The site addressed here, on an esterase from Campylobacterales, is largely a helical surface where aspartate, glutamate, lysine and arginine side chains lie among leucines and an isoleucine. The chemical problem is to cover the nonpolar patches while giving the charged groups partners that compensate for the water they lose. The binder is a nanobody (VHH), numbered sequentially along its chain and not by an antibody scheme. All structures and effects described here are computed, and none rests on a binding measurement.

Target sequence, possibly a single domain of the enzyme: MFVYIHGYGSNKNGRSGKVLKELLGARGEVLEPLGWDSNATYDEIYADLKSQILDLQIRTNDNLTLIGSSLGGYLSARFGMDLGLKSVLFNPS

Starting nanobody: DVQLVESGGGLVQAGGSLGLSCAASGTIFSANPMGWYRQAPGKQREMVATSYSAGSTRYADSAKGRFTISRDNAKNTVYLQMNSLKPEDTAVYYCNYLEFLSDTTAISYWGQGTQVTVSS

The two are predicted to dock like this:
């Protein structure tokens, strides 16, 4: 299962997440976009995203792969290190 | 240690609305997810809506645009406002609290459930 973390100023319904969800869905893969508040502090954003990631991991009993753009890419790499998960930077260009 | 008591279920006609509430007793933390699941006859229990630590929410596709989860951490209570109800929303609705013990282990607490029946 894949998880997408959007960039600063975007949201979980943004274009990049929708494009990724469609592309992965065509391969039979599930992508779950996560939302976070760009106006919150880094520590609040981290804690909020961590609770969402752990909830998904426990309930799906699945190996999560994190995908992120911009600040979401940094957060995905950080969670990859902190939680022992695979992470991928998504730069659509 | 944690007990969850749901209320607000009942019989409603299609297109109607219901508000569910779930009060938690015992020690709970706002950092732990709290939310609503449902189980219709012959189906597996499915997530409906979940509230997270900084107010982030997740909804099942079937609930988006019709259901709203909210959480009052001061009252240890989570709410589900259900609008535009359909017969397929008929299910037992369960409150859930997920207590993280570590990054890989959690205890799931469930209420006894409240029946929601939507007549056509």
């Amino acid at each position: 299962m894949f998880v997408y973390i959007h960039g600063y100023g975007s949201n979980k319904n943004g274009r990049s997440g929708k494009v990724l969800k469609e592309l992965l869905g065509a391969r039979g893969e599930v992508l779950e976009p996560l939302g976070w508040d760009s106006n919150a502090t880094y520590d609040e954003i981290y804690a909020d995203l961590k609770s969402q990631i752990l909830d998904l991991q426990i309930r799906t009993n699945d190996n999560l792969t994190l995908i992120g753009s911009s600040l979401g890419g940094y957060l995905s790499a950080r969670f990859g290190m902190d939680l022992g998960l695979k992470s991928v930077l998504f730069n659509p260009s | 240690d944690v007990q969850l008591v749901e209320s607000g279920g009942g019989l409603v006609q299609a297109g109607g609305s219901l508000g569910l509430s779930c009060a938690a007793s015992g020690t709970i933390f706002s950092a732990n997810p709290m939310g609503w699941y449902r189980q219709a006859p012959g189906k597996q229990r499915e997530m409906v809506a979940t509230s997270y630590s900084a107010g982030s929410t997740r909804y099942a596709d079937s609930a988006k645009g019709r259901f709203t989860i909210s959480r009052d951490n001061a009252k240890n209570t989570v709410y589900l406002q259900m609008n535009s109800l359909k017969p397929e929303d008929t299910a037992v609705y369960y409150c859930n609290y997920l207590e993280f013990l570590s990054d890989t282990t959690a205890i799931s607490y469930w209420g006894q459930g409240t029946q929601v029946t939507v007549s056509s």

In the starting model, the binder's CDR2 loop lies against target residues Asp48, Ser51, Gln52 and Asp55 and reaches Lys12, Glu32 and Gly35. CDR3 covers the helix from Lys50 to Arg59 and touches Leu83. Each mutant is made from the running best, initially the starting design, and compared with it.

## Mutant Y52F

Y52F lowers the predicted affinity. Binder Tyr52, in CDR2, rests against target Ser51, Gln52 and Asp55 and hydrogen bonds to Asp55. Phenylalanine keeps the packing but lacks the hydroxyl, and the hydrogen bond disappears. Binder Arg58 also shifts, giving up its packing on target Glu32 while forming a salt bridge with Asp55 and a hydrogen bond to the Gln52 backbone. These additions evidently do not compensate, which suggests that the hydroxyl is a useful partner for the carboxylate.

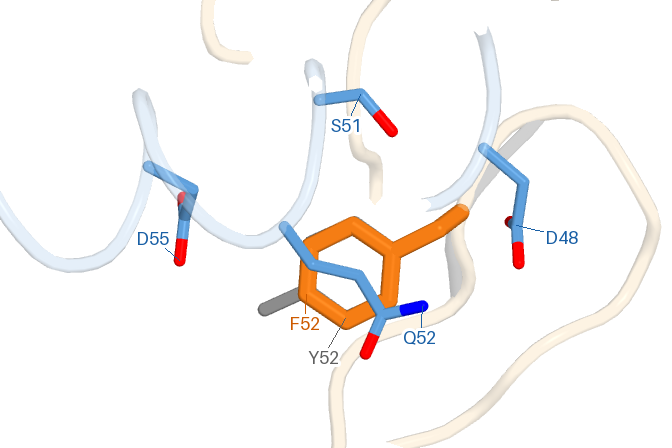
Y52F beside target Asp48, Ser51, Gln52 and Asp55, with the old side chain in gray, the new one in orange and target residues in blue. The close-ups each come from a single predicted structure, whose polar contacts are dashed; the text goes by what most predictions agree on, which may be fewer bonds.

## Mutant Y52K/L98I

The predicted effect of Y52K/L98I is strongly negative. Binder Tyr52 and Leu98, the latter in CDR3, both contact target Asp55 in the running best, whereas the mutant cannot be placed reliably on the target. Lysine could in principle pair with the aspartate, but it offers no flat ring to lay on the helix, and isoleucine moves the side-chain branch closer to the backbone. Either replacement, or both, may be responsible.

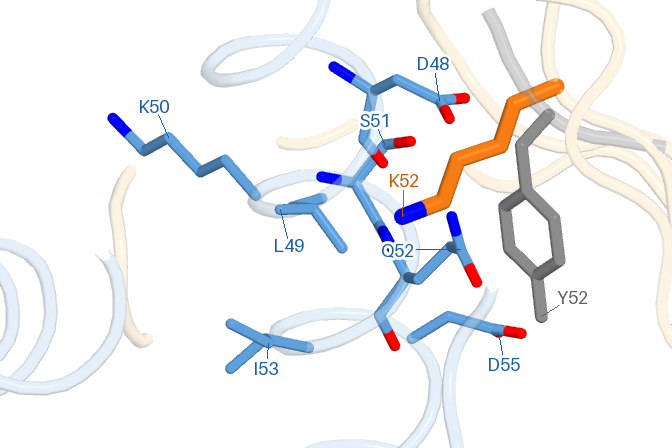
Y52K laid onto the earlier design's pose, near target Asp48, Ser51, Gln52 and Asp55.

## Mutant G55Y/L98A

G55Y/L98A is expected to be a much weaker binder. Binder Gly55, in CDR2, only grazes target Asp48, while Leu98 lies against target Asp55. No dependable binding geometry emerges for the mutant. A tyrosine in place of glycine may crowd the loop or restrict its backbone, and alanine removes most of the leucine's contact surface, but the pair does not separate these possibilities.

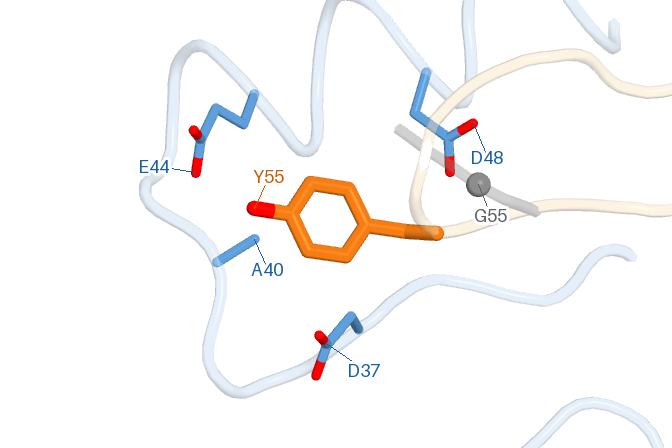
G55Y with target Asp37, Ala40, Glu44 and Asp48.

## Mutant Y52I

With Y52I, predicted affinity is far lower. The packing of binder Tyr52 on target Ser51, Gln52 and Asp55 and its hydrogen bond give way to a model with no trustworthy arrangement of the two proteins. Isoleucine lacks both ring and hydroxyl. Because phenylalanine, which lacks only the hydroxyl, costs less, the aromatic ring probably contributes in a way that a branched aliphatic group cannot.

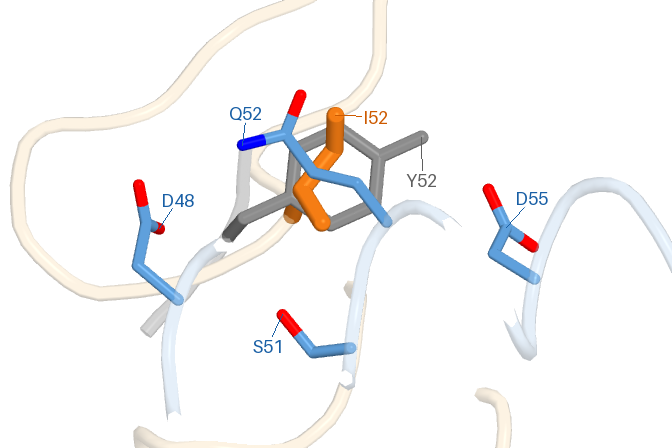
Y52I superimposed on the earlier design's pose, with target Asp48, Ser51, Gln52 and Asp55.

## Mutant L98T

L98T produces a large predicted loss. Binder Leu98 leans on target Asp55, and with threonine in its place the docking becomes uncertain. Threonine is shorter, more polar and branched at its first side-chain carbon, so it may fail to reach and cover the helix. This single replacement shows that a change at position 98 can be enough to unsettle the modelled complex.

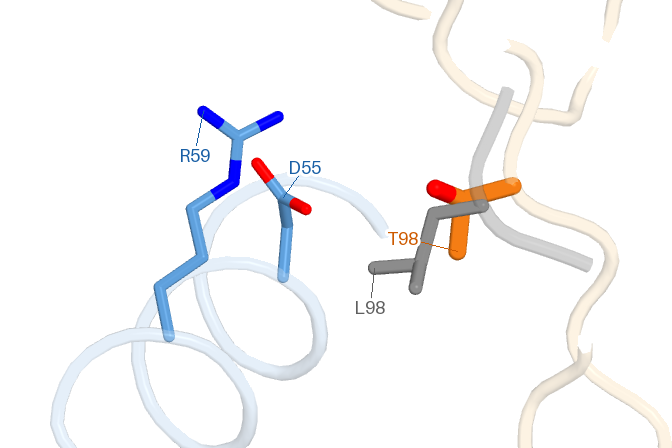
L98T with target Asp55 and Arg59.

## Mutant T105A

The predicted effect of T105A is negative. Neither threonine nor alanine at this CDR3 position makes a persistent contact with the target, so the contacts do not explain the result. An influence on the shape of the loop is possible but not demonstrated.

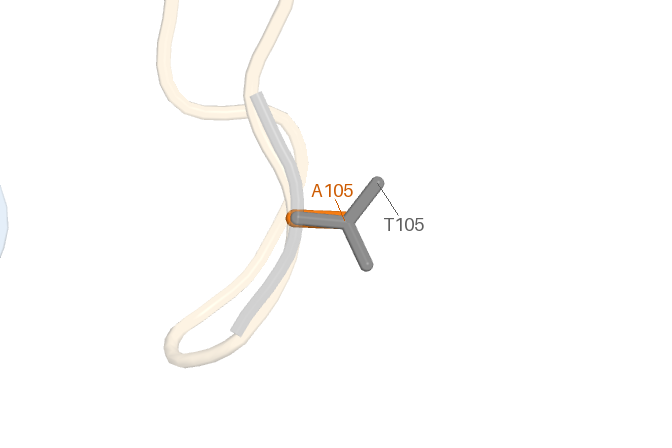
T105A, with no target residue close enough to be drawn.

## Mutant P33V

P33V is expected to be a weaker binder than the running best. Binder Pro33, in CDR1, sits against target Asp55, whereas valine only brushes Ser51 and Asp55. The residues are similar in size, so the compact proline ring, or its restraint on the backbone, probably gives the closer fit.

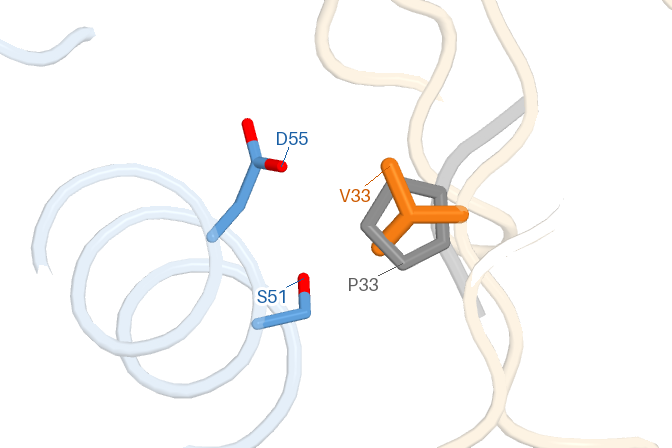
P33V beside target Ser51 and Asp55.

## Mutant L98F

For L98F, predicted affinity is higher. Where binder Leu98 packs only against target Asp55, phenylalanine extends the contact to Ile58 and Arg59. Elsewhere, binder Ala106 settles against Ile58, and binder Asp61 forms a salt bridge with target Lys21.

A broad aromatic ring is well suited to covering an isoleucine and the aliphatic stem of an arginine. Together with the threonine result, this suggests that position 98 benefits from nonpolar reach along the helix. The L98F mutant becomes the running best.

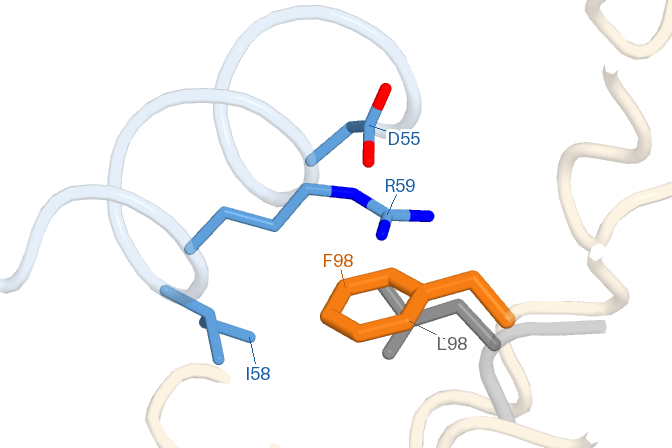
L98F with target Asp55, Ile58 and Arg59.

## Mutant A106R

A large predicted loss follows from A106R. Binder Ala106, in CDR3, rests on target Ile58 in the running best, and the arginine mutant yields no credible complex. A methyl group suits close contact with isoleucine, whereas a long, charged side chain probably lacks room there and may also be repelled by the neighbouring target Arg59.

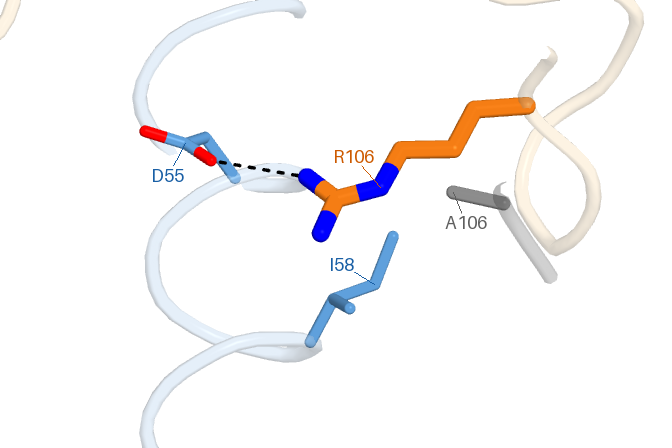
A106R near target Asp55 and Ile58.

## Mutant R58Y/T104V

R58Y/T104V has a much lower predicted affinity. Binder Arg58, in CDR2, lies against target Glu32 and Leu56 and forms a salt bridge with Glu32, while Thr104, in CDR3, makes only marginal contact with target Ile58. The mutant's position on the target is unresolved. Tyrosine cannot reproduce the charge pair, which is a plausible cause, although a contribution from the valine cannot be excluded.

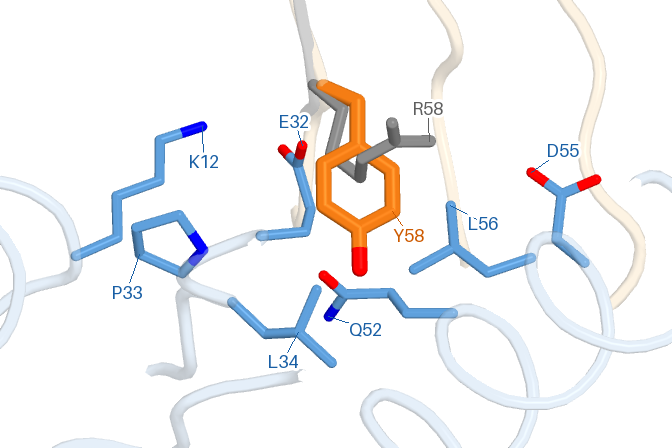
R58Y laid onto the earlier design's pose, near target Glu32, Gln52, Asp55 and Leu56.

## Mutant Y52P/T57E

Y52P/T57E is expected to be a far weaker binder. In the running best, binder Tyr52 packs on the helix and hydrogen bonds to target Asp55, and the backbone of Thr57, also in CDR2, hydrogen bonds to target Lys12. The mutant has no well-defined bound position. Proline removes the ring and hydroxyl and may distort CDR2, while glutamate adds negative charge to a loop facing several target carboxylates. Their separate effects are unknown.

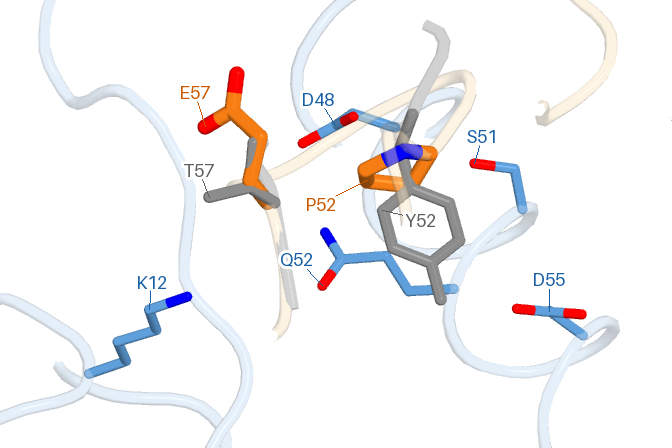
Y52P/T57E placed on the earlier design's pose, with target Lys12, Asp48, Ser51, Gln52 and Asp55.

## Mutant D103N/S108D

D103N/S108D gives a predicted gain. Both positions are in CDR3. Binder Asp103 forms a salt bridge with target Lys50 and packs against Leu83; asparagine loses the bridge, keeps the packing and makes a backbone hydrogen bond to target Gln57. Binder Ser108 scarcely reaches target Arg59, whereas aspartate forms a salt bridge with it.

In CDR2, binder Ser53 gains hydrogen bonds with target Asp48, and Ala54 gains packing on Glu44. Binder Tyr37 no longer packs against Arg59 but keeps its hydrogen bond. Target Lys21 loses both its salt bridge with binder Asp61 and its unfavorable proximity to binder Lys64.

The pair in effect moves a negative charge from beside Lys50 to beside Arg59, which may be the better location, but neither replacement can be credited alone. Both are carried forward with Phe98 in the new running best.

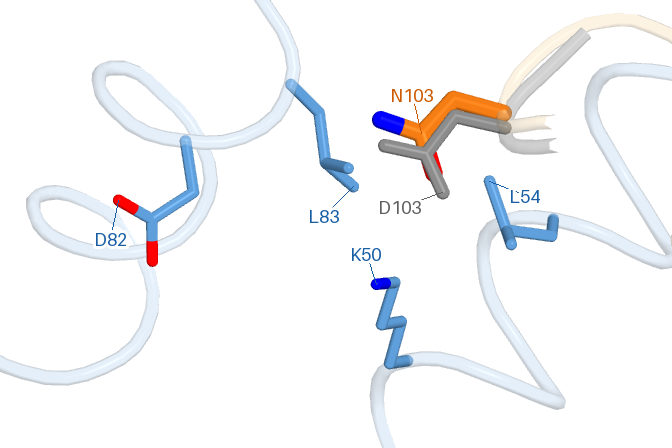
D103N with target Lys50, Leu54, Asp82 and Leu83.

## Mutant P33R/N96D

For P33R/N96D, the predicted effect is strongly negative. Binder Pro33 contacts target Asp55, and Asn96, in CDR3, hydrogen bonds to target Arg59. Each replacement offers the opposite charge to its target neighbour, yet the complex can no longer be modelled with confidence. Arginine may be too large for the proline's place, or the new charges may be too enclosed to repay their loss of hydration. Matching charges on paper is not sufficient here.

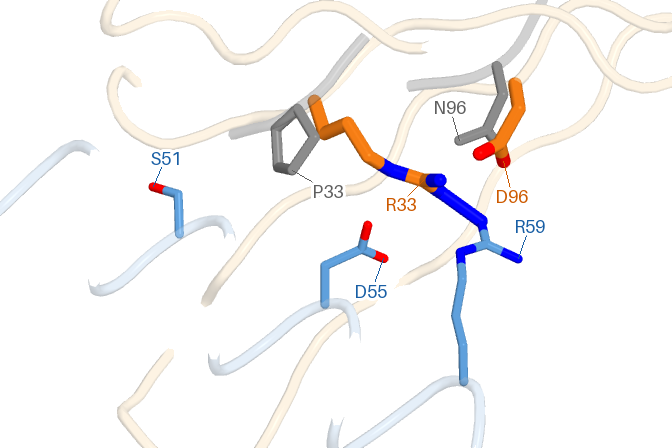
P33R/N96D with target Ser51, Asp55 and Arg59.

## Mutant P33Y/D108E

Predicted affinity falls sharply with P33Y/D108E. The running best has binder Pro33 against target Asp55 and binder Asp108 paired with target Arg59, but the mutant finds no convincing placement. Glutamate keeps the charge and adds one methylene, whereas tyrosine is a much greater change in size and shape. Given the loss with valine alone, position 33 is the likelier cause, though this pair does not isolate it.

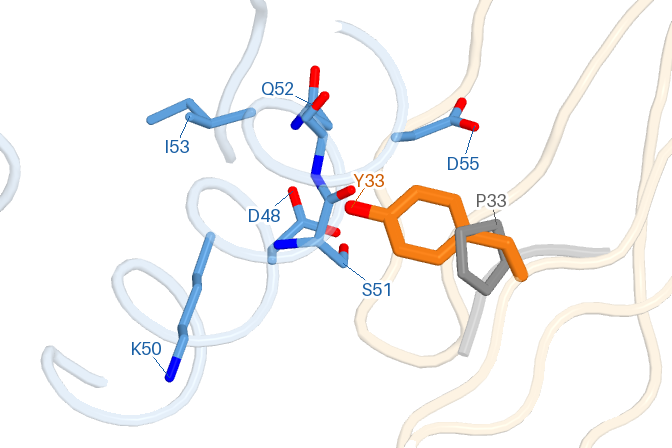
P33Y overlaid on the earlier design's pose, near target Asp48, Ser51, Gln52 and Asp55.

## Mutant Y52N/R58L

Y52N/R58L brings a large predicted loss. In the running best, binder Tyr52 hydrogen bonds to target Asp55, and Arg58 now forms its salt bridge with that same aspartate while packing against Glu32. The mutant adopts a different pose, in which Asn52 lightly touches target Phe2 and Thr65 and Leu58 rests on Gly28 and Glu29. Removing the ring and the positive charge together probably leaves CDR2 with too little hold on the original site.

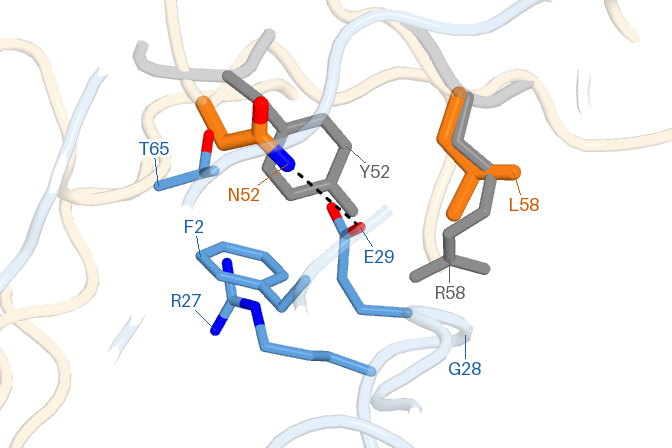
Y52N/R58L with the old binder laid onto the new pose, near target Phe2, Gly28, Glu29 and Thr65.

## Mutant T57S

T57S leaves predicted affinity essentially unchanged. Serine at binder position 57 makes the same backbone hydrogen bond to target Lys12 as threonine. Since that contact uses the main chain, the threonine methyl group appears dispensable. The running best retains Thr57.

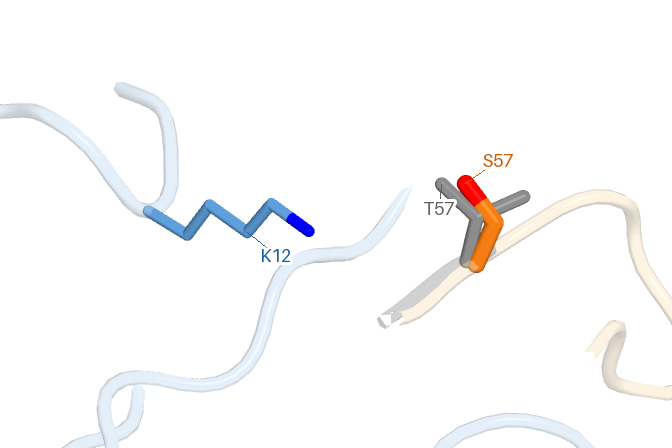
T57S beside target Lys12.

## Mutant Y52F/R58D

Y52F/R58D is expected to be a much weaker binder. The replacements remove the hydroxyl of binder Tyr52 and the positive charge of Arg58, both partners of target Asp55, and no reliable pose remains. Y52F alone caused a smaller loss, albeit in the starting design. The further decline therefore probably reflects placing an aspartate near target Glu32 and Asp55, where it would be repelled.

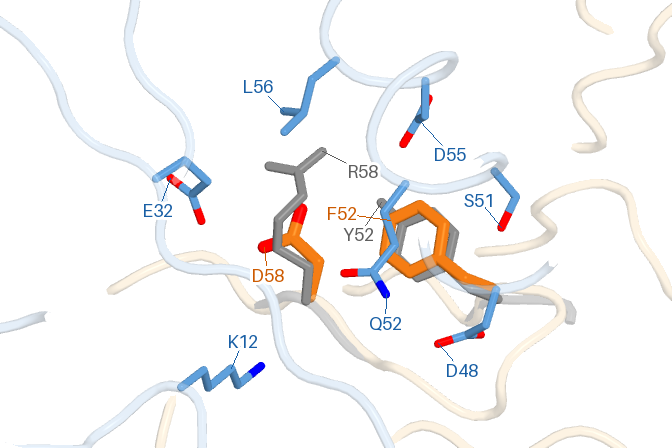
Y52F/R58D laid onto the earlier design's pose, with target Glu32, Ser51, Gln52, Asp55 and Leu56.

## Final design and requirements of the site

The best design overall is L98F/D103N/S108D. Its predicted affinity is far higher than that of the starting nanobody, and its interface is modelled with confidence.

Final sequence: DVQLVESGGGLVQAGGSLGLSCAASGTIFSANPMGWYRQAPGKQREMVATSYSAGSTRYADSAKGRFTISRDNAKNTVYLQMNSLKPEDTAVYYCNYFEFLSNTTAIDYWGQGTQVTVSS

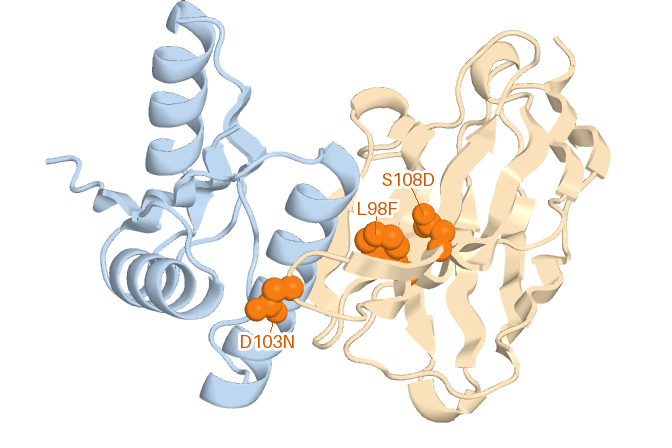
The final complex, with the target in pale blue, the binder in pale orange and the side chains that differ from the start as orange spheres.

The predictions favor a binder that surrounds target Asp55 with a hydroxyl-bearing aromatic ring at position 52, a compact proline at 33 and a positive arginine at 58, which also contacts target Glu32. Further along the helix, they favor phenylalanine at 98 and a small alanine at 106 against target Ile58, alongside Phe100, which packs there but was never varied. Target Arg59 takes hydrogen bonds from binder Tyr37 and Asn96 and a salt bridge from Asp108, the last supported only in combination with Asn103. Binder Ser53, Ala54 and Ser56 supply hydrogen bonds to target Asp48, and position 57 accepts threonine or serine.

The predictions disfavor losing the ring or hydroxyl at 52, a short side chain at 98, arginine at 106 and valine at 33. Paired replacements also argue, less directly, against bulky residues at 33 and against removing or reversing the charge at 58. Even Thr105, which has no steady target contact, is better retained than changed to alanine. Overall, the modelled site prefers close nonpolar coverage of its helix, with polar partners placed where the geometry can accommodate them.